Scientist: The starting design is an antibody Fv against an acyl carrier protein from Sneathiella, with each chain numbered sequentially.

Target: MDNKTSVLNAIQLLSNILECDPQSLSAEDTIETVAQWDSLNHMRLVLHLEEHLNTRLETEDAMTLFTIPAIAALLKKHSA

Starting design: VH: EVQLVESGGGLVQPGGSLRLSCAASGFTFSRYLISWVRQAPGKGLEWVSVILGDEYINYADSVKGRFTISRHNSKNTLYLQMNSLRAEDTAVYYCARRKKGSDVWGQGTTVTVSS VL: DIVMTQSPSFLSASVGDRVTITCRASQGDYSPVAWYQQKPGKAPKLLIYATSKLHSGVPSRFSGSGSGTEFTLTISSLQPEDFATYYCQQFSSSLKYTFGQGTKLEIK

In silico complex, binder last:
């Protein structure tokens, strides 16, 4: 999975969690820049990633998911 | 109207302790990242600590182990407990929230660490 | 930790000038940058977030750009109210914030 694909996948996944338009998100977005991305939806994101990847995230990985690039990096790491 | 108001600053001796408060109004602070940022006299901005909910807390290396961020949800108030204070901790301390082009800073509270 | 280095640290300019301030991160991972303006005795004010997005109420003469490790703030035509200190700030995916050391912009 290349970097552009992993960013697009991160945007799609996050937009589904936040129930927002994926076109409103970009690679520069973070929990601070997206109105719907609050503590509750962040919890939903972590749980959804664990289900999608069929694995429990290590604490270190879960503590790094506050930006679109970080979500993308996690998705890329777990792709075959 | 969204507001943050800091309080609790004062003069303290090296090795002493002080607790700062940040009272939030117009929003539920537990849903957002809230930071402490400080500025020493004539110097630049330095991030100190951040909290989101109960689970996500971090500190600058310069204060780790000496400062503790916490909150009281029913009072909508954030705290910074500062222990083992040093002269280099002398600064104006701000609490701040940033969310999608919305930026809220308090007016700051002054901490002076001097013998 | 990421270190943010601003250049220049001090800048003297005239009203109407085009001004560019650069911020360089010690490592790059597409983490976005914010730009703040601060006047003496006041809290900082957000100008730019997510590297290039203009904060509400900020004049369009301000713009931000960059990627990776290099970021810029540009003021296209300097106005009298723009004389202030400017800070870049990066938010890392690890819940860390790093400010640049600041750029003081003074009237020539």
């Amino acid at each position: 999975m290349d970097n552009k694909t992993s960013v697009l996948n991160a945007i799609q996944l996050l937009s589904n969690i936040l129930e927002c338009d994926p076109q409103s998100l970009s690679a520069e977005d973070t929990i601070e820049t997206v109105a719907q991305w609050d503590s509750l939806n962040h919890m939903r994101l972590v749980l959804h990633l664990e289900e999608h990847l069929n694995t429990r995230l290590e604490t270190e990985d879960a503590m790094t998911l506050f930006t679109i690039p970080a979500i993308a990096a996690l998705l890329k790491k777990h792709s075959a | 109207e969204v507001q943050l108001v800091e309080s609790g600053g004062g003069l303290v001796q090296p090795g002493g302790s002080l607790r700062l408060s940040c009272a939030a109004s117009g929003f539920t602070f537990s849903r957002y990242l809230i930071s402490w940022v400080r500025q020493a006299p004539g110097k630049g901005l330095e991030w100190v600590s951040v909290i989101l909910g109960d689970e996500y807390i971090n500190y600058a290396d310069s204060v780790k182990g000496r400062f503790t961020i916490s909150r009281h949800n029913s009072k909508n108030t954030l705290y910074l407990q500062m222990n083992s204070l040093r002269a280099e901790d002398t600064a104006v301390y701000y609490c701040a929230r940033r969310k999608k082009g919305s930026d809220v800073w308090g007016q700051g509270t002054t901490v002076t660490v001097s013998s | 930790d990421i270190v943010m280095t601003q250049s220049p640290s001090f800048l003297s300019a005239s009203v109407g000038d085009r001004v560019t301030i650069t911020c360089r991160a010690s490592q790059g991972d597409y983490s976005p940058v914010a730009w703040y303006q601060q006047k003496p005795g006041k809290a900082p004010k957000l100008l730019i977030y997510a590297t290039s997005k203009l904060h509400s109420g900020v004049p369009s003469r301000f713009s931000g750009s960059g990627s990776g490790t290099e970021f810029t703030l540009t003021i296209s035509s300097l106005q009298p109210e723009d004389f202030a200190t400017y800070y870049c700030q990066q938010f890392s995916s690890s819940l860390k914030y790093t400010f640049g050391q600041g750029t003081k912009l003074e009237i020539k």

How does it sit?

Colleague: All structures and binding outcomes here come from computation, with nothing measured at the bench. Heavy-chain Arg31 and Arg98 form salt bridges with the target's Asp38 and Glu32, while heavy-chain Tyr56 rests on its His42, Met63 and Phe66. Light-chain Phe91 covers target residues 30 to 32, 66 and 67.

Scientist: Step one makes heavy-chain E55I and N58R in CDR-H2. Glu55 grazes the target's Met63, and Asn58 has no steady partner. Good or bad for binding?

Colleague: Good, by prediction, so this becomes the current lead. Ile55 still only grazes, but Arg58 lies against Met63 and pairs with the target's Glu60. Both swaps make the loop less negative, which probably suits this acidic target.

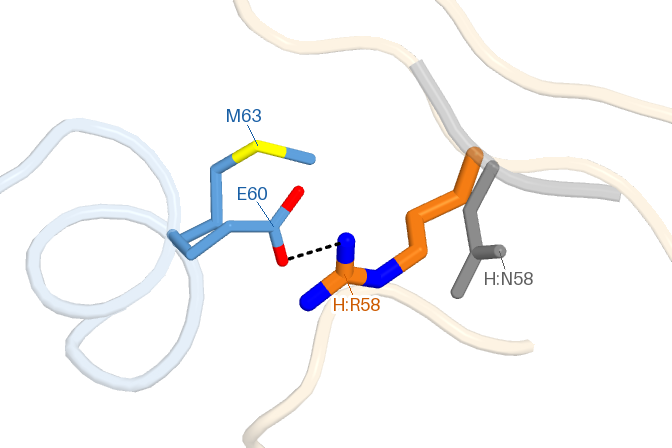
Heavy-chain N58R near target Glu60 and Met63, with the old side chain gray, the new orange and the target blue. Here and below, any dashes link polar atoms that lie close in one sampled model; the text follows the consensus of the predictions, so the two can differ.

Scientist: Next come heavy-chain I57R and K100R. Ile57 brushes the target's Met63; Lys100 bonds backbone to backbone with its Glu32 and touches Thr33. Do they hurt binding?

Colleague: No, predicted binding is essentially unchanged, and the lead stays. Arg100 keeps the same contacts, Arg57 finds no partner, and Arg58 loses its own. Extra positive charge alone seems insufficient.

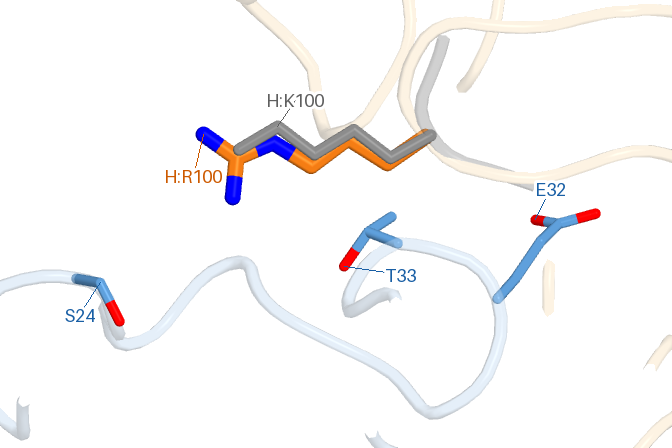
Heavy-chain K100R with target Glu32 and Thr33.

Scientist: Take heavy-chain K99Y with light-chain F91L. Lys99 hydrogen-bonds to the target backbone at Ile31, Val34 and Trp37, and Phe91 has its broad footprint. Worth pursuing?

Colleague: Not for binding, which is predicted to stay level. Tyr99 keeps only a contact with target Ala35, and Leu91 only Glu32. The contacts don't explain why such losses are tolerated.

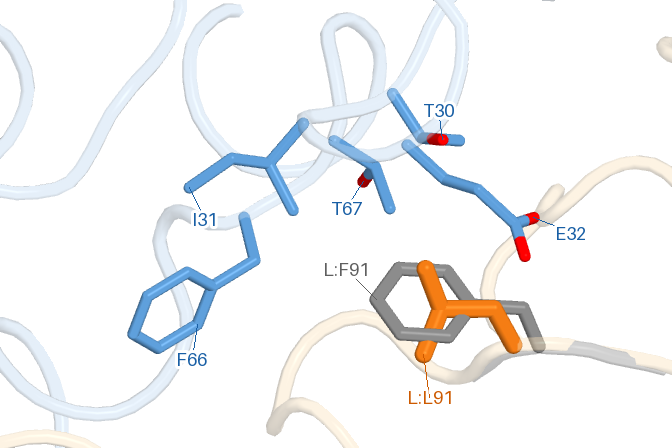
Light-chain F91L with target Thr30, Ile31, Glu32, Phe66 and Thr67.

Scientist: Now heavy-chain L33P and light-chain S93G. Leu33 skims the target's Ile31 and Glu32, and Ser93 touches its Thr67. Would this be preferred over the current lead?

Colleague: Yes, it's predicted to bind better, and both swaps carry forward. Pro33 still just skims, while Gly93 makes backbone hydrogen bonds with target Leu65 and Phe66. Losing the side chain may let CDR-L3 approach more closely.

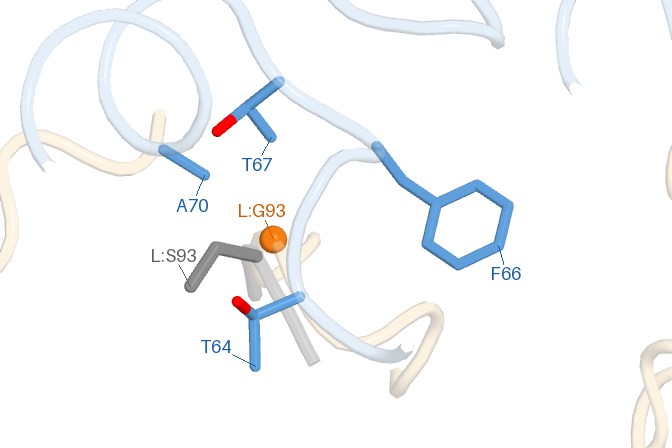
Light-chain S93G with target Thr64, Phe66 and Thr67.

Scientist: What about light-chain K53R and G93T? Lys53 pairs with the target's Asp29, and Gly93 has those backbone bonds. Good or bad?

Colleague: Bad, in the prediction. Arg53 keeps the salt bridge and adds a hydrogen bond to target Ser26. Thr93 touches Thr67 and Ala70 but loses the Leu65 bond, so backbone fit may matter more than added contact.

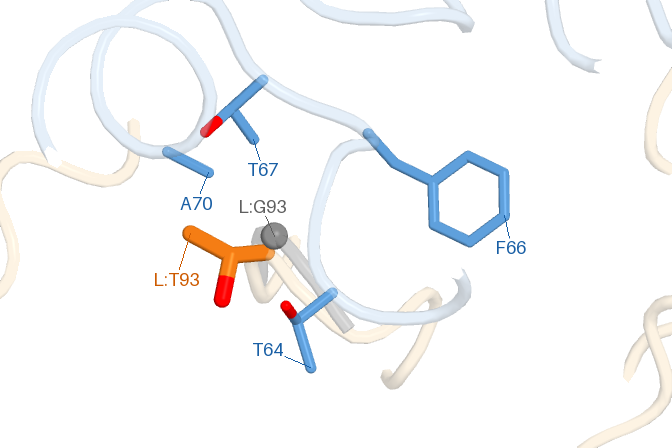
Light-chain G93T with target Phe66, Thr67 and Ala70.

Scientist: Suppose G93T joins light-chain P32Y and heavy-chain R98H. Pro32 rests on the target's Thr30, and Arg98 on its Glu32. Does that hurt?

Colleague: Yes, predicted binding drops sharply, and no reliable pose emerges. Histidine would poorly replace arginine's charge and tyrosine might crowd the surface, but the three effects can't be separated.

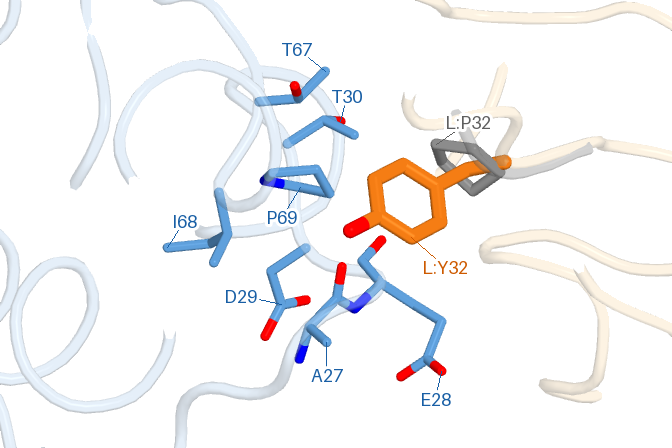
Light-chain P32Y near target Glu28, Asp29 and Thr30, with the variant laid onto the earlier pose.

Scientist: Consider heavy-chain P33L with light-chain G93K and S94V. Pro33 skims the target's Ile31 and Glu32, Gly93 holds its backbone, and Ser94 touches its Thr64. Worth pursuing?

Colleague: No, it's expected to bind worse. Leu33 sits more firmly on Ile31 and Glu32, but Lys93 loses the backbone bonds and Val94 has no steady contact. CDR-L3 appears to disengage.

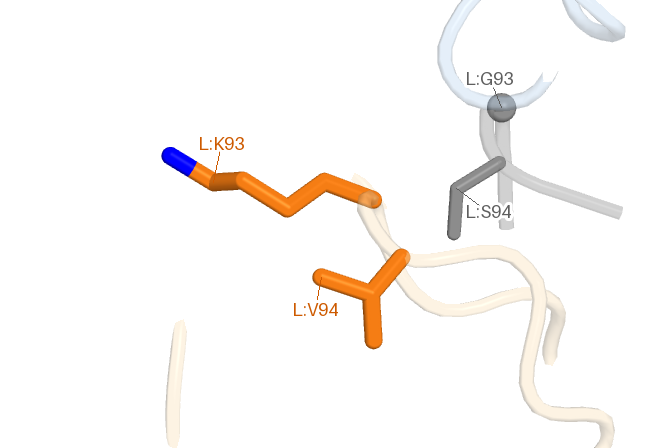
Light-chain G93K and S94V, with the old binder laid onto the new pose and no target residue close enough to draw.

Scientist: Then heavy-chain L52F with light-chain S31T and P32S. Leu52 lies against the target's Ser39 and Phe66, Ser31 has no steady partner, and Pro32 touches target Thr30. Preferred over the lead?

Colleague: Yes, modelled binding improves, making this the current lead. Phe52 also reaches target Asp38, and heavy-chain Tyr56 gains Thr59 and Met63, though light-chain Phe91 leaves Phe66 and Thr67. Neither new light-chain residue makes steady contact. The larger ring plausibly fills the site better, but no variant isolates it.

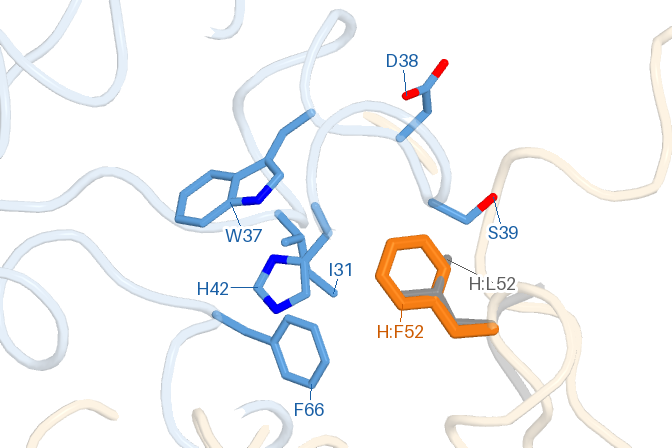
Heavy-chain L52F with target Asp38, Ser39 and Phe66.

Scientist: Light-chain Y30E and H55A follow. Tyr30 rests on the target's Pro69, while His55 has no steady contact. Good or bad?

Colleague: Very bad, computationally, with no dependable pose. Aromatic rings stack well on proline, and glutamate likely forfeits that while bringing negative charge toward an acidic protein.

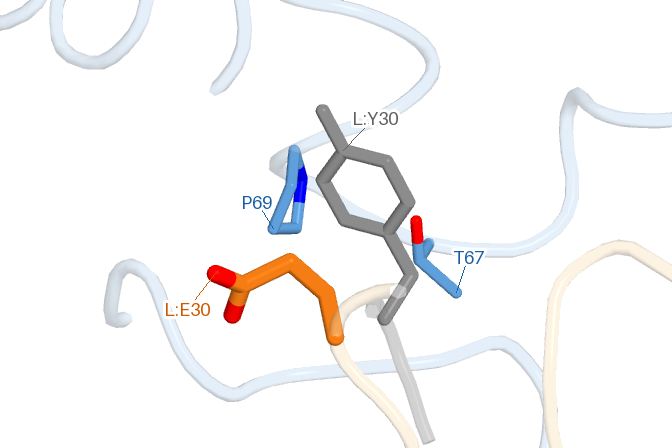
Light-chain Y30E with target Thr67 and Pro69.

Scientist: Do heavy-chain F52S and light-chain Y97D hurt? Phe52 covers the target's Asp38, Ser39 and Phe66, and Tyr97 hydrogen-bonds to its Glu32.

Colleague: Yes, severely by prediction, and the complex can't be placed with confidence. Serine probably leaves a hollow, and aspartate could repel Glu32.

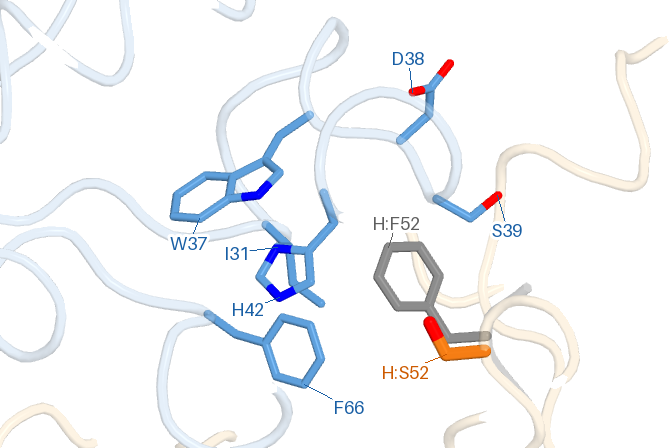
Heavy-chain F52S near target Asp38, Ser39 and Phe66, with the variant laid onto the earlier pose.

Scientist: Is heavy-chain F52D with light-chain Y30F worth pursuing? Those positions cover the same target patch and Pro69, respectively.

Colleague: No, it's predicted to bind far worse. Phe30 keeps Pro69, whereas Asp52 trades the ring's packing for a hydrogen bond to Ser39. Lost bulk and an acid near Asp38 are the likelier causes.

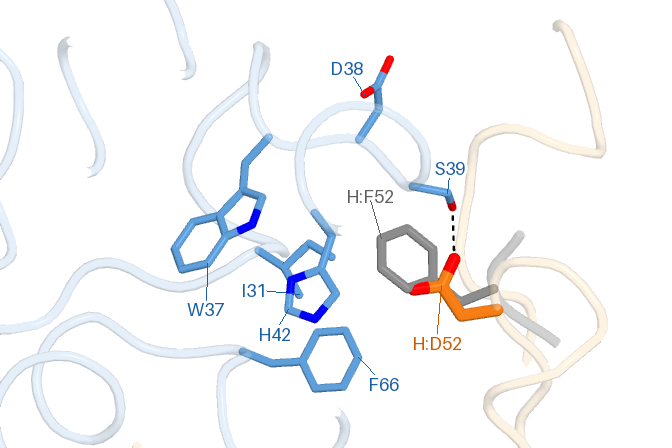
Heavy-chain F52D with target Asp38, Ser39 and Phe66.

Scientist: Now heavy-chain R58K with light-chain F91S and Y97F. Arg58 touches the target's Met63, Phe91 its residues 30 to 32, and Tyr97 its Glu32. Preferred over the lead?

Colleague: No, the lead is expected to bind much better, and this variant's pose is uncertain. Losing both Phe91's ring and Tyr97's hydroxyl may undermine the grip around Glu32.

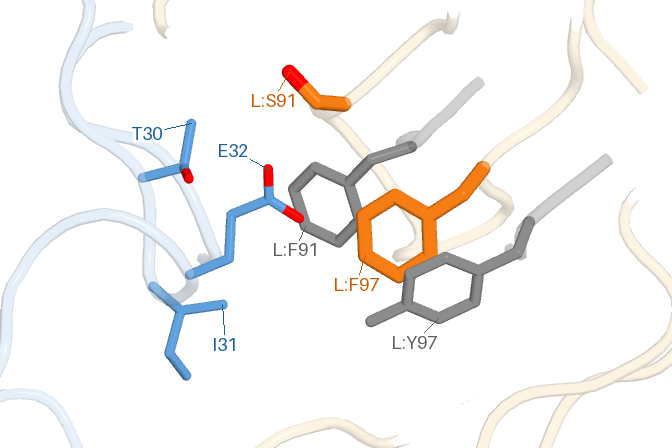
Light-chain F91S and Y97F with target Thr30, Ile31 and Glu32.

Scientist: Heavy-chain Y32F comes with light-chain S94T. Tyr32 touches the target's Asp38, and Ser94 brushes its Met63, Thr64 and Phe66. Good or bad?

Colleague: Neither, as modelled, so the lead stays. Phe32 lets go of Asp38 while Thr94 settles on Thr64. These conservative swaps may be minor, or may cancel.

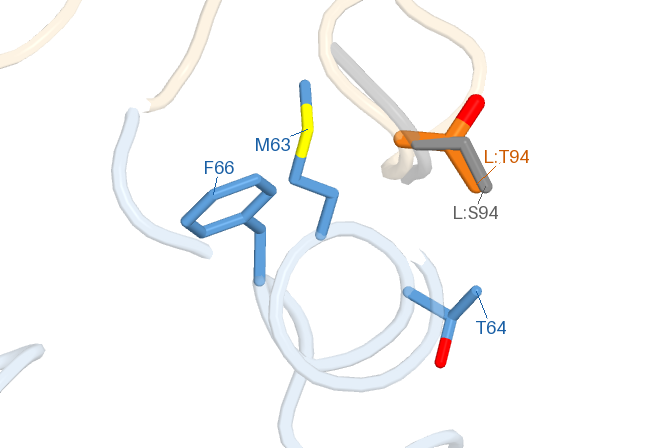
Light-chain S94T with target Met63, Thr64 and Phe66.

Scientist: Do heavy-chain K100V and light-chain L95D hurt? Lys100 holds the target's Glu32 backbone and Thr33, and Leu95 lies against its Phe66.

Colleague: Yes, the predicted loss is large. Val100 touches target residues 33 to 35 but drops the backbone bond. Asp95 and heavy-chain Phe52 both lose Phe66, suggesting that its ring needs nonpolar neighbors.

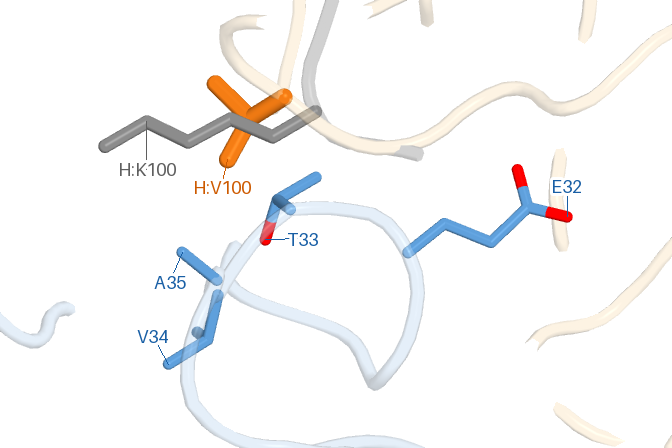
Heavy-chain K100V with target Glu32, Thr33, Val34 and Ala35.

Scientist: Take light-chain F91L and G93F. Phe91 covers target residues 30 to 32, and Gly93 now lightly skirts 63 to 67. Worth pursuing?

Colleague: No, computed binding is far weaker. Leu91 loses target Ile31, and Phe93 reaches Thr67 and Pro69. F91L was tolerated in an earlier pairing, so bulk at 93 is the stronger suspect.

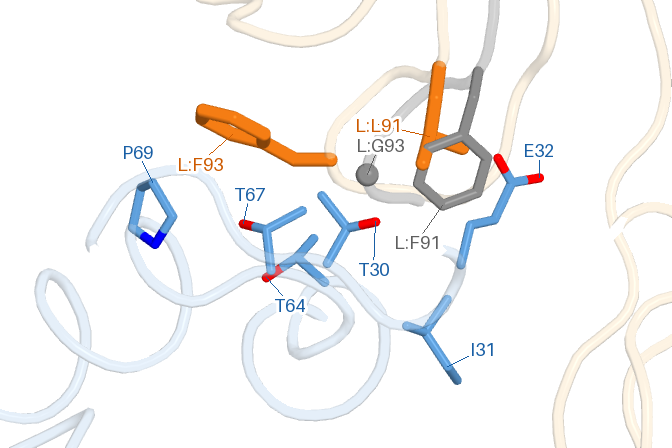
Light-chain F91L and G93F with target Thr30, Glu32, Thr67 and Pro69.

Scientist: And light-chain G93Y with L95Y, where Gly93 skirts that stretch and Leu95 meets the target's Phe66? Would that be preferred?

Colleague: No, the prediction strongly favors the lead and gives no trustworthy pose. Two large rings may overfill the space beside Phe66.

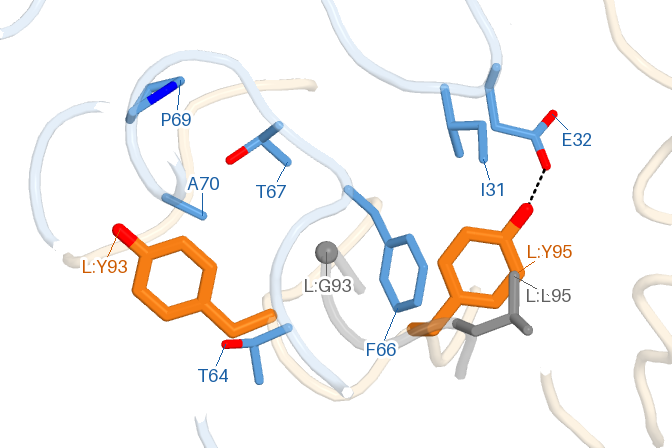
Light-chain G93Y and L95Y with target Thr64, Phe66 and Thr67.

Scientist: Next are heavy-chain P33I and I55S with light-chain Y97K. Pro33 and Ile55 graze the target's Ile31 and Thr59, respectively, and Tyr97 bonds to its Glu32. Good or bad?

Colleague: Bad, by prediction. Ile33 touches Ile31 and Glu32, and Lys97 forms a salt bridge with Glu32, while Ser55 and heavy-chain Tyr56 lose Thr59. Those mixed changes don't clearly explain the decline.

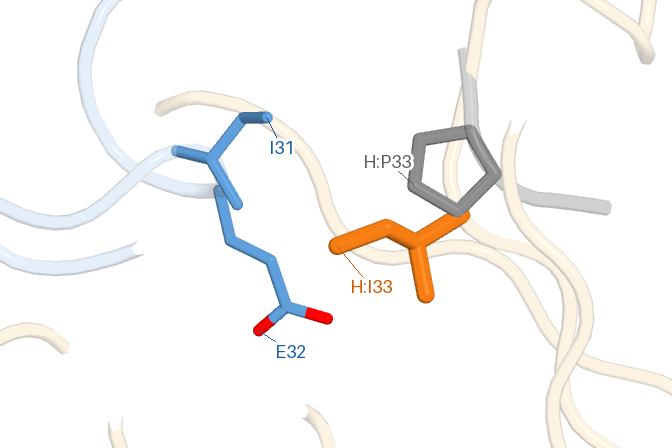
Heavy-chain P33I with target Ile31 and Glu32.

Scientist: Do heavy-chain R31S and F52T hurt? Arg31 pairs with the target's Asp38 and bonds to its Ser39 backbone, and Phe52 covers both, plus Phe66.

Colleague: Yes, predicted binding falls steeply, leaving no credible pose. Removing a charge and a ring together probably strips support from the same patch.

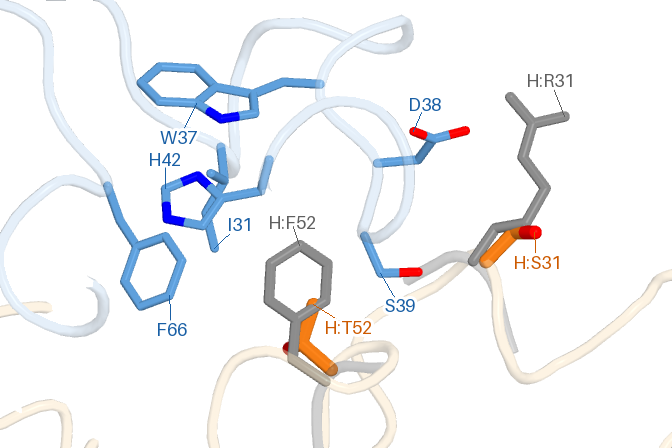
Heavy-chain F52T and R31S near target Asp38, Ser39 and Phe66, with the variant laid onto the earlier pose.

Scientist: Which design comes out best overall?

Colleague: The lead from step eight, with heavy-chain L33P, L52F, E55I and N58R and light-chain S31T, P32S and S93G. It's predicted to bind far better than the start, with moderate confidence in the interface.

Final design: VH: EVQLVESGGGLVQPGGSLRLSCAASGFTFSRYPISWVRQAPGKGLEWVSVIFGDIYIRYADSVKGRFTISRHNSKNTLYLQMNSLRAEDTAVYYCARRKKGSDVWGQGTTVTVSS VL: DIVMTQSPSFLSASVGDRVTITCRASQGDYTSVAWYQQKPGKAPKLLIYATSKLHSGVPSRFSGSGSGTEFTLTISSLQPEDFATYYCQQFSGSLKYTFGQGTKLEIK

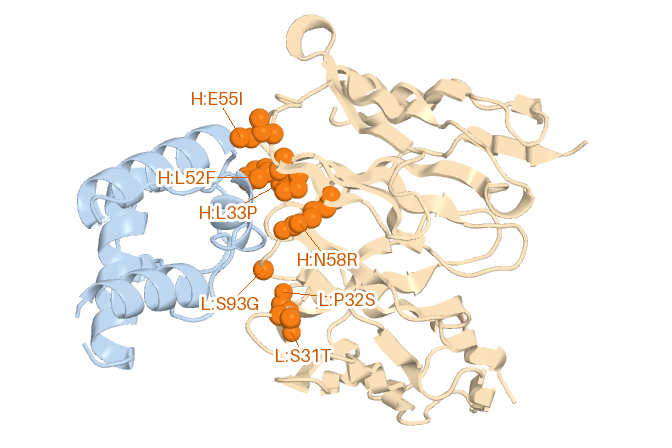
The final complex, with the target pale blue, the binder pale orange and side chains that differ from the start as orange spheres.

Scientist: So what does this target want from a binder?

Colleague: The predictions favor arginines at heavy-chain 31 and 98 facing the target's Asp38 and Glu32, with light-chain Tyr97 and the backbone of heavy-chain 100 also holding Glu32. They favor nonpolar cover for the target's Phe66 and Met63, supplied by heavy-chain Phe52, Tyr56 and Arg58's long stem, plus light-chain Leu95. On the light chain, they favor a ring at 30 against target Pro69, a sizable hydrophobe at 91 and glycine at 93.

They disfavor small polar residues at heavy-chain 52, bulk at light-chain 93 and new acidic side chains at the interface. Since the swaps all come in groups, each single-position preference remains an inference.